# Reshaping a minibinder for a bacterial SgcJ/EcaC family oxidoreductase

The surface that this minibinder covered on its target, a bacterial SgcJ/EcaC family oxidoreductase, spanned a helix, several strands and nearby loops. Nonpolar side chains lay there alongside a number of arginines. The binder, 65 residues in three helices, met this surface with its first two helices and the loop between them.

Target sequence: MDQDTERDLAAIKRLHDIDMRASKEGDFATLRTLMTADAVVLPPGGRPISGRDEIAAHFVRTKAAMRRFEVLDYVLDFAEVRIAGDYAFEWGEIRGSMRVRPDGRPAHSSYKVMRILQKQSDGEWKVHRTIWNENA

Starting binder: SEERKREILDLAIEFLFQGGPGLSDEDVEEFDSIMELALDNPDADDEDVLEETERKLREFIERQR

Predicted structure:
Amino acid sequence: MDQDTERDLAAIKRLHDIDMRASKEGDFATLRTLMTADAVVLPPGGRPISGRDEIAAHFVRTKAAMRRFEVLDYVLDFAEVRIAGDYAFEWGEIRGSMRVRPDGRPAHSSYKVMRILQKQSDGEWKVHRTIWNENA
Amino acid sequence: SEERKREILDLAIEFLFQGGPGLSDEDVEEFDSIMELALDNPDADDEDVLEETERKLREFIERQR
């Protein structure tokens, strides 16, 4: 594995780590910074959401709807990350758990996910395209 | 029943995890009012109330599609 690939994989791991922490904490200001300006998400049961600002606004409203709930865990478990120039393709699983505040019984969800990542001019990687849906 | 109430809450949690697009401020308030029926209502264990709560939640979720 050459040095450029090692650096890219390390940057992608940093992206994953920040993503998981910010998602668990509901830190949508940080999550917004992880997306390209023209990012697109393709959520289950909904229309595509295009543009970083539109995606961030959607997540803020979802957080408002979650005020009676807390996130207990959020895991991105990518089985494959493949780098091709300034793009990377990754797929895997999203696992999460939530409960009704303050001590409700936890509920668990899991989704398959595929993302396209894009390398920025500063060498950091951002989420460019995301699609996810239920495993069943 | 406790089981039906749990199923309602699981459905709500799954909806929140999916992050369905298009929630307005009014949608957030509607979702919260449905959760109030399930959680803060003294009649929340009544099967007729649970049926109504589940119906409202499912109709709300379908409108977000």
């Amino acid at each position: 594995m050459d040095q450029d690939t090692e650096r890219d994989l390390a940057a992608i791991k940093r992206l994953h780590d920040i993503d998981m922490r910010a998602s668990k904490e509901g830190d949508f200001a940080t999550l917004r910074t992880l997306m390209t300006a023209d990012a697109v998400v393709l959520p289950p049961g909904g229309r595509p959401i295009s543009g970083r600002d539109e995606i961030a606004a959607h997540f803020v409203r979802t957080k408002a709807a979650m005020r009676r709930f807390e996130v207990l865990d959020y895991v991105l478990d990518f089985a494959e990350v493949r780098i091709a120039g300034d793009y990377a393709f990754e797929w895997g699983e999203i696992r999460g758990s939530m409960r009704v505040r303050p001590d409700g019984r936890p509920a668990h969800s899991s989704y398959k996910v595929m993302r396209i990542l894009q390398k920025q001019s500063d060498g950091e990687w951002k989420v460019h395209r995301t699609i996810w849906n239920e495993n069943a | 029943s406790e089981e039906r109430k749990r199923e309602i809450l699981d459905l709500a949690i799954e909806f929140l995890f999916q992050g369905g697009p298009g929630l307005s401020d009014e949608d957030v308030e509607e979702f919260d009012s449905i959760m109030e029926l399930a959680l803060d209502n003294p009649d929340a264990d009544d099967e007729d109330v649970l049926e109504e709560t589940e119906r409202k939640l499912r109709e709300f979720i379908e409108r977000q599609r």

All structures and outcomes here were computed, and none was confirmed by experiment. Each trial made one or more swaps in the parent, the best design up to that point.

## The target's arginines and the binder's central loop

The first trial was L23Q/D32Y. Binder L23 had made a backbone hydrogen bond to target R61, and D32 had formed salt bridges with target R67 and R68. In the presence of these swaps, predicted binding appeared essentially unaffected, and the parent stayed. Q23 reached target G46 and R47, while Y32 lay against target A65, R67 and R68 and hydrogen-bonded to the backbone there. These contacts may have offset the lost salt bridges.

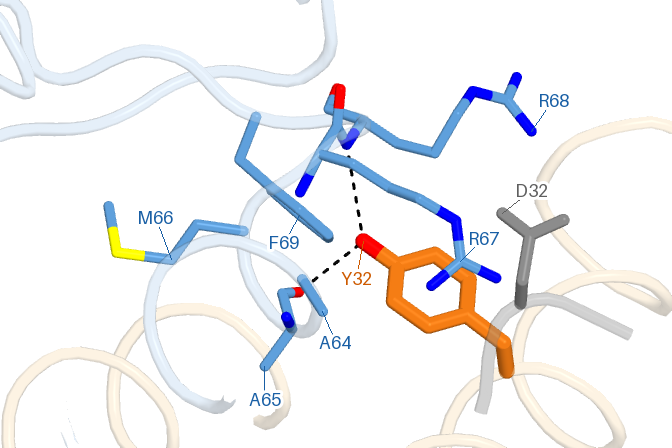
D32Y beside target A65, R67 and R68, with the old side chain gray, the new one orange and target residues blue. Throughout, dashed lines are the polar contacts of just the one model drawn; the description keeps to bonds found in a majority of the models.

R6Q replaced a helix 1 arginine that had sat close to target R105. Within the binder, this change increased predicted affinity, and it was carried forward. Q6 rested against target R105, probably because a neutral side chain removed the repulsion between positive charges.

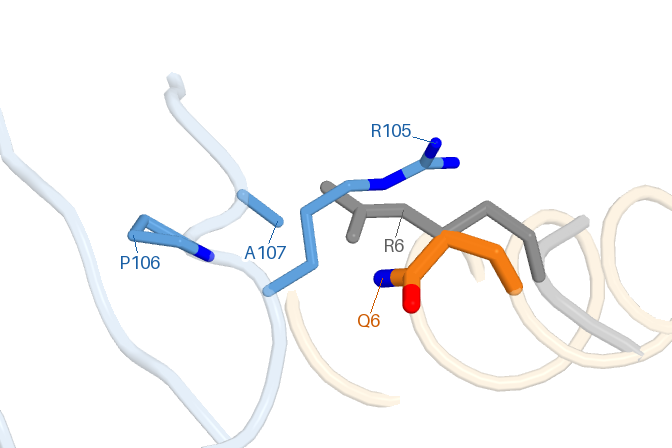
R6Q near target R105, P106 and A107.

G22H/S24T changed loop residues that had only grazed target H58 and R61, respectively. Built from the parent, this variant was the stronger predicted binder and took its place. H22 settled against target I49 and H58, whereas T24 made no lasting contact. Histidine plausibly filled space that glycine had left empty, although neither swap was tried alone.

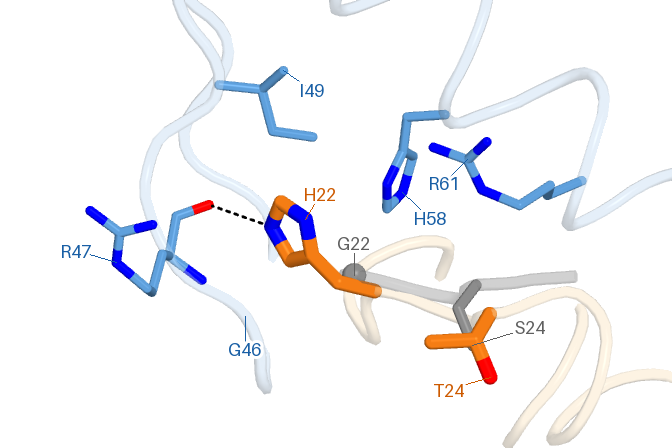
G22H/S24T with target G46, R47, I49, H58 and R61.

## Around target F69 and V100, and along the loop

L39R altered a helix 2 leucine that had leaned on target R68 and V100. Once it was in the sequence, computed affinity was much lower, and the swap was dropped. R39 still touched target V100 and gained a salt bridge to target D103, but lost target R68. The new ion pair apparently could not repay the cost of replacing leucine with a positive charge near that arginine.

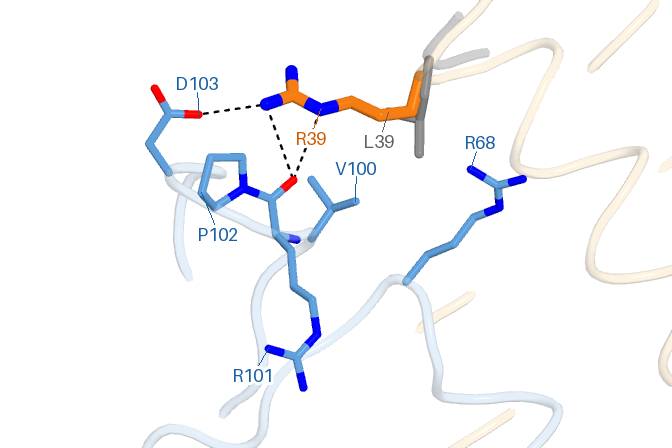
L39R among target R68, V100 and D103.

Next came F17I/M35K/E36D/L39E. Binder F17 had nestled among target Y74, G96, M98, S109 and Y111. M35 had touched target R68 and F69, E36 had brushed R68, and L39 had met R68 and V100. Given these swaps, the binder was expected to bind far worse, so the parent stood. No reliable bound arrangement emerged. Removing an aromatic ring while charging two nonpolar positions probably eroded hydrophobic packing, but the effects could not be separated.

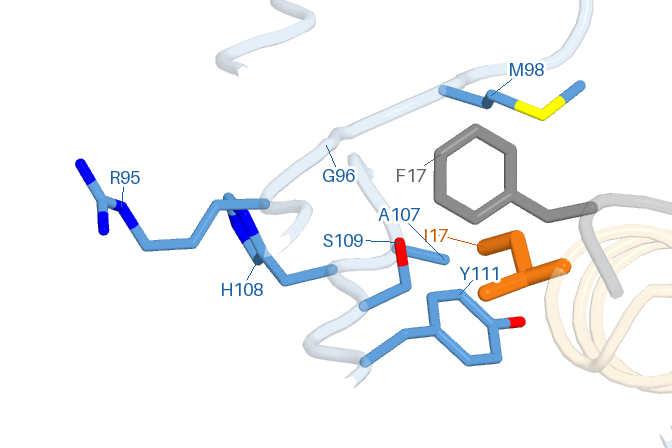
F17I with target G96, M98, S109 and Y111.

P21G removed a loop proline that had lightly touched target P44, G45 and H58. Upon this swap, the complex was predicted to form about as readily, and the parent was retained. The G21 backbone hydrogen-bonded to target H58, while binder H22 lost its contact with that residue, perhaps an even trade.

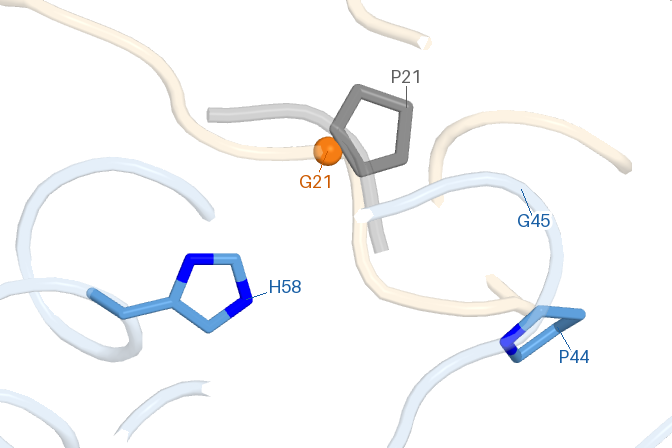
P21G near target P44, G45 and H58.

D10E/I13L/L23I/L39P spanned the interface. Binder D10 had skirted target R105 and A107, and I13 had fitted against target F69, M98 and A107. The L23 backbone had bonded to target R61, and L39 had covered target R68 and V100. With these swaps present, modelled binding appeared greatly diminished, and they were discarded. The binder could not be placed with confidence. Proline, lacking a backbone amide hydrogen, may have disrupted helix 2, though the other swaps could have contributed.

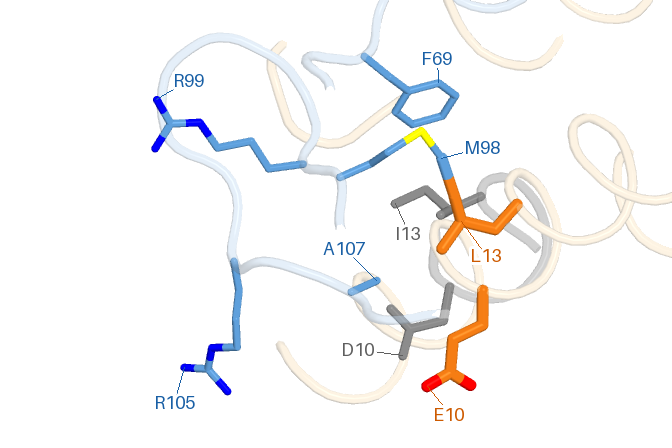
I13L and D10E with target F69, M98, R105 and A107.

In A12K/D32E, the binder's alanine had just reached target F69, and its aspartate had paired with target R67 and R68. The change sharply decreased predicted affinity and was not kept. There was no dependable model of the complex to inspect. Since position 32 had earlier tolerated tyrosine, a long, charged lysine near target F69 seemed the likelier cause, but this remained an inference.

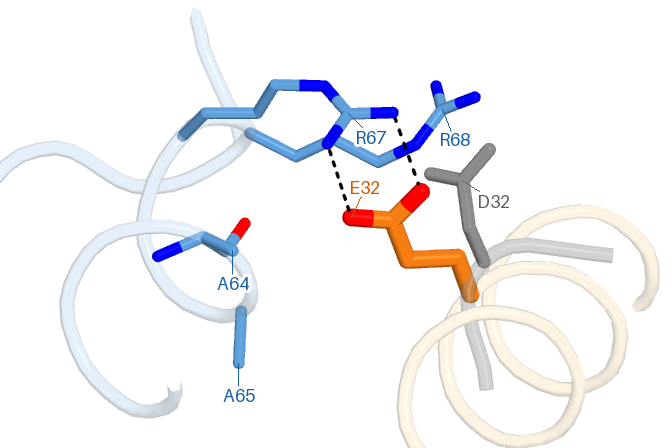
D32E beside target A64, A65, R67 and R68.

## The strand face and the margins of the interface

E14L replaced a glutamate that had hydrogen-bonded to target S109 and Y111. The resulting variant was predicted to be neither stronger nor weaker than the parent, which stayed. L14 only skimmed those residues and target H108, while binder D10 gained a salt bridge to target R105. The glutamate's bonds thus seemed dispensable, or were compensated elsewhere.

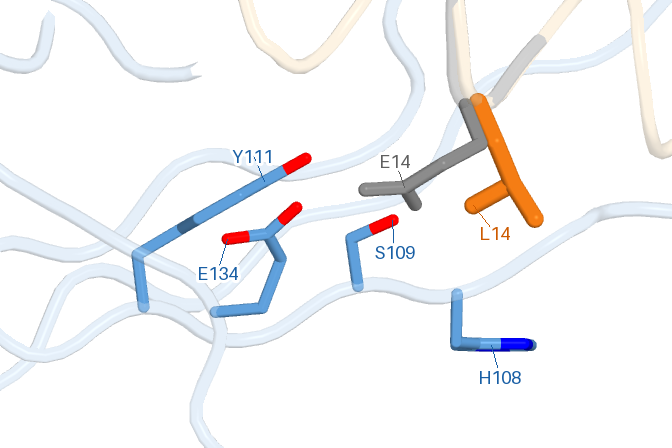
E14L with target H108, S109, Y111 and E134.

S1G/P42E involved binder loop residues with no persistent target contact. Once both swaps were in, computed affinity was about unchanged, and neither was adopted. The new residues did not engage the target either, which likely explained the result.

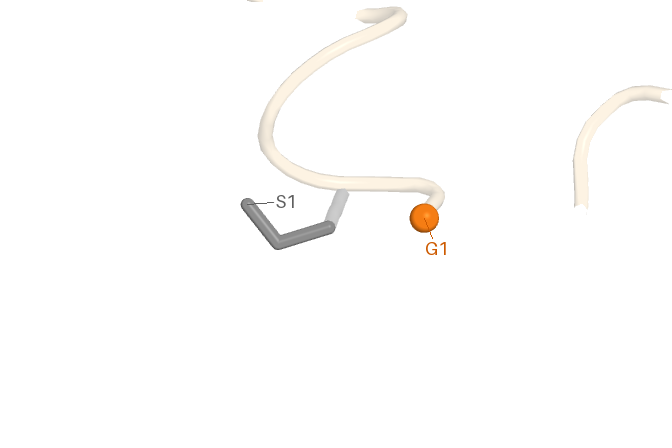
S1G, with no target residue near enough to draw.

D10E was then tried alone, at the aspartate bordering target R105 and A107. Given this swap, the binder was expected to bind much as before, and the parent remained. E10 formed a salt bridge with target R105 and touched A107. Ion pairs compete with water, which may explain the lack of gain. The earlier loss involving D10E therefore probably depended on its companions.

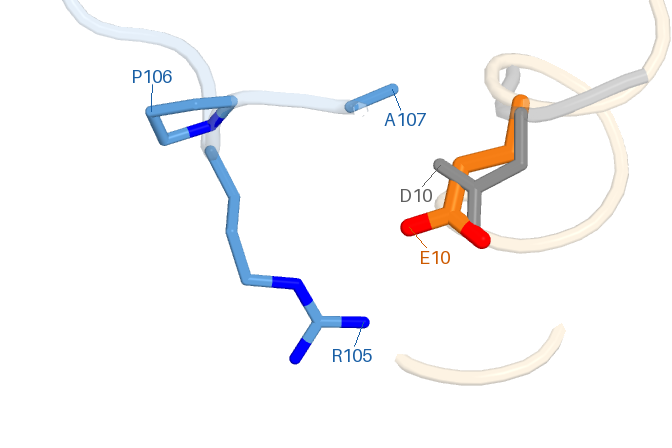
D10E near target R105, P106 and A107.

## The target helix and its neighbouring strands

In L23P/D25Y/E36Q/Q64I, binder L23 had supplied the backbone bond to target R61, and D25 had lacked a steady partner in this parent. E36 and Q64 had grazed target R68 and G45, respectively. Upon these swaps, the complex was predicted to form far less readily, and they were set aside. The new residues made marginal contact at most. Binder Q18 lost its backbone bonds to target Y111 and W132, and H22 left target H58. Proline may have distorted the loop, although no swap was isolated.

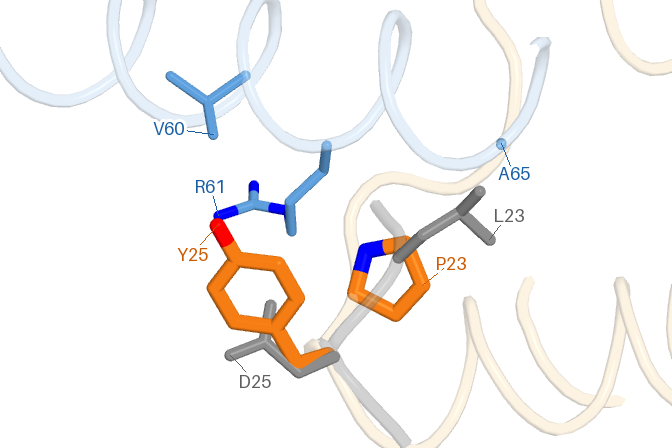
L23P and D25Y with target V60, R61 and A65.

I13F/L16F enlarged two helix 1 residues. I13 had contacted target F69, M98 and A107, and L16 had contacted target A65, M66 and F69. In the presence of both rings, predicted binding appeared much diminished, so the parent was kept. F13 extended along the strands toward target S97, H108 and S109, while F16 reached target T62. Neither touched target F69, and binder F17 lost target M98. Together, the rings were probably too bulky for this patch.

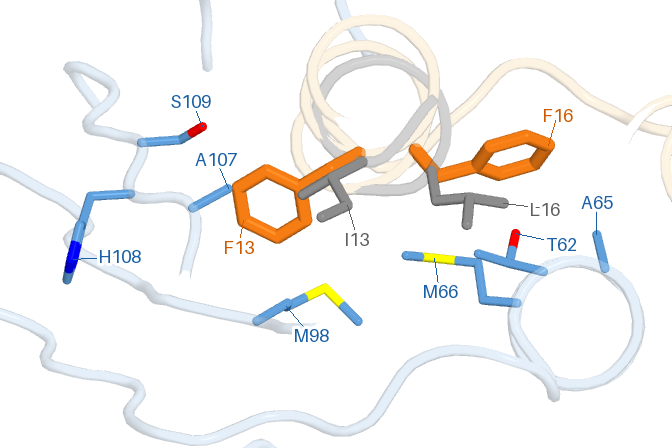
I13F/L16F against target T62, A65, M66, M98, A107 and S109.

E7R reversed a helix 1 charge that had no regular target partner. Within the binder, this change did not appreciably alter computed affinity, and it was not carried forward. R7 also found no partner, suggesting that charge mattered little there.

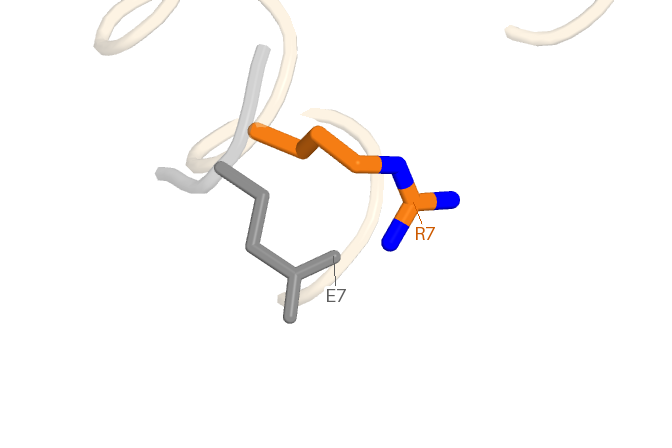
E7R, with no target residue within drawing range.

E14R/M35E changed the glutamate bonded to target S109 and Y111 and the methionine lying against target R68 and F69. Built from the parent, this variant was a far weaker predicted binder and was dropped. R14 formed a salt bridge with target E134, and E35 still touched target R68. However, both E35 and binder L16 lacked contact with target F69, and binder D32 lost its salt bridge to target R68. Charge at position 35 may have unsettled the nonpolar patch, though E14R could have shared the blame.

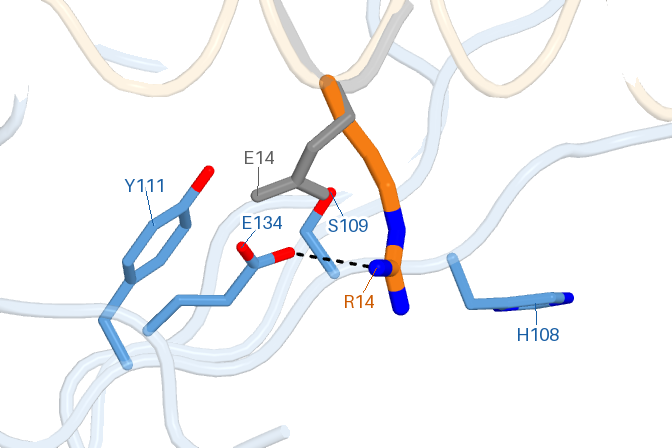
E14R beside target H108, S109, Y111 and E134.

In L11I/P21G/L23M/D48E, binder L11 and D48 had made no sustained target contact. P21 had brushed target P44, G45 and H58, and the L23 backbone had bonded to target R61. Once these swaps were in the sequence, predicted affinity was higher, and the variant became the parent. M23 rested on target A65, G21 grazed target H58, and I11 and E48 remained unengaged. Binder L16 also gained target M98, although Q18 lost its backbone bonds to target Y111 and W132. Since P21G alone had changed little, methionine's flexible, nonpolar reach was a plausible but unproven contributor.

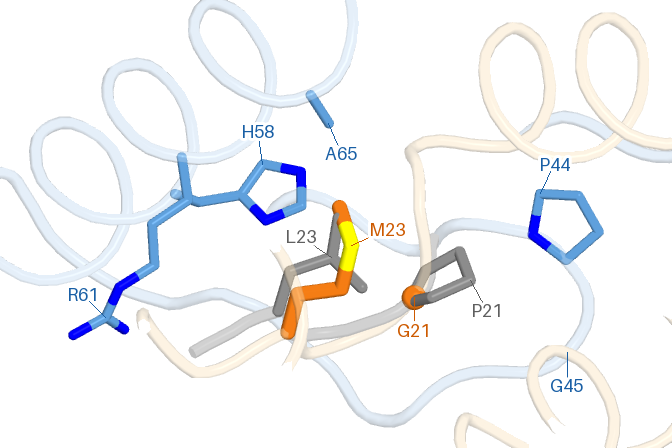
L23M and P21G with target P44, G45, H58, R61 and A65.

## The interface as a whole

The best design overall carried R6Q/L11I/P21G/G22H/L23M/S24T/D48E. It was predicted to bind far better than the starting binder, with a confidently modelled interface.

Final binder: SEERKQEILDIAIEFLFQGGGHMTDEDVEEFDSIMELALDNPDADDEEVLEETERKLREFIERQR

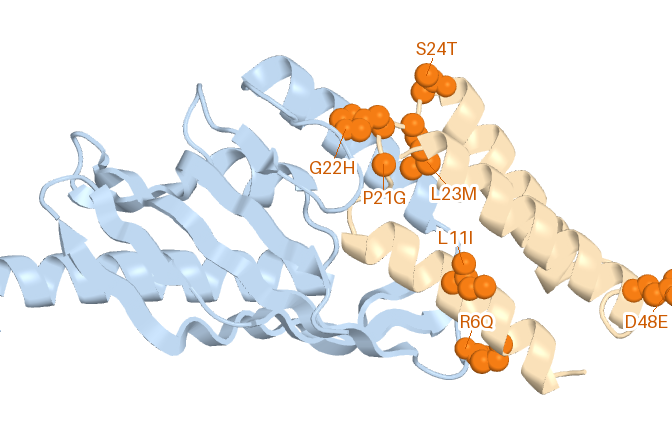
The whole final complex, with the target pale blue, the binder pale orange and side chains that differ from the start as orange spheres.

The predictions favored a hydrophobic centre on the binder. Aliphatic I13 and L16 met target F69 and M98, aromatic F17 lay across the strands near target Y111, and F31, M35 and L39 extended the cover over target A65, F69 and V100. Around it, acidic D25, D32 and D40 paired with target R61, R67 and R68, though the salt bridges at position 32 seemed replaceable.

The clearest single preference was for neutral glutamine over arginine at binder position 6, opposite target R105. In the loop, the favored combinations placed histidine 22 against target I49 and methionine 23 against target A65.

The predictions disfavored arginine at binder position 39. They also disfavored combinations that put charge at 12, 35 or 39, proline at 23 or 39, a smaller residue at 17, or aromatic rings at both 13 and 16. Preserving the nonpolar fit appeared to matter more than adding salt bridges around it.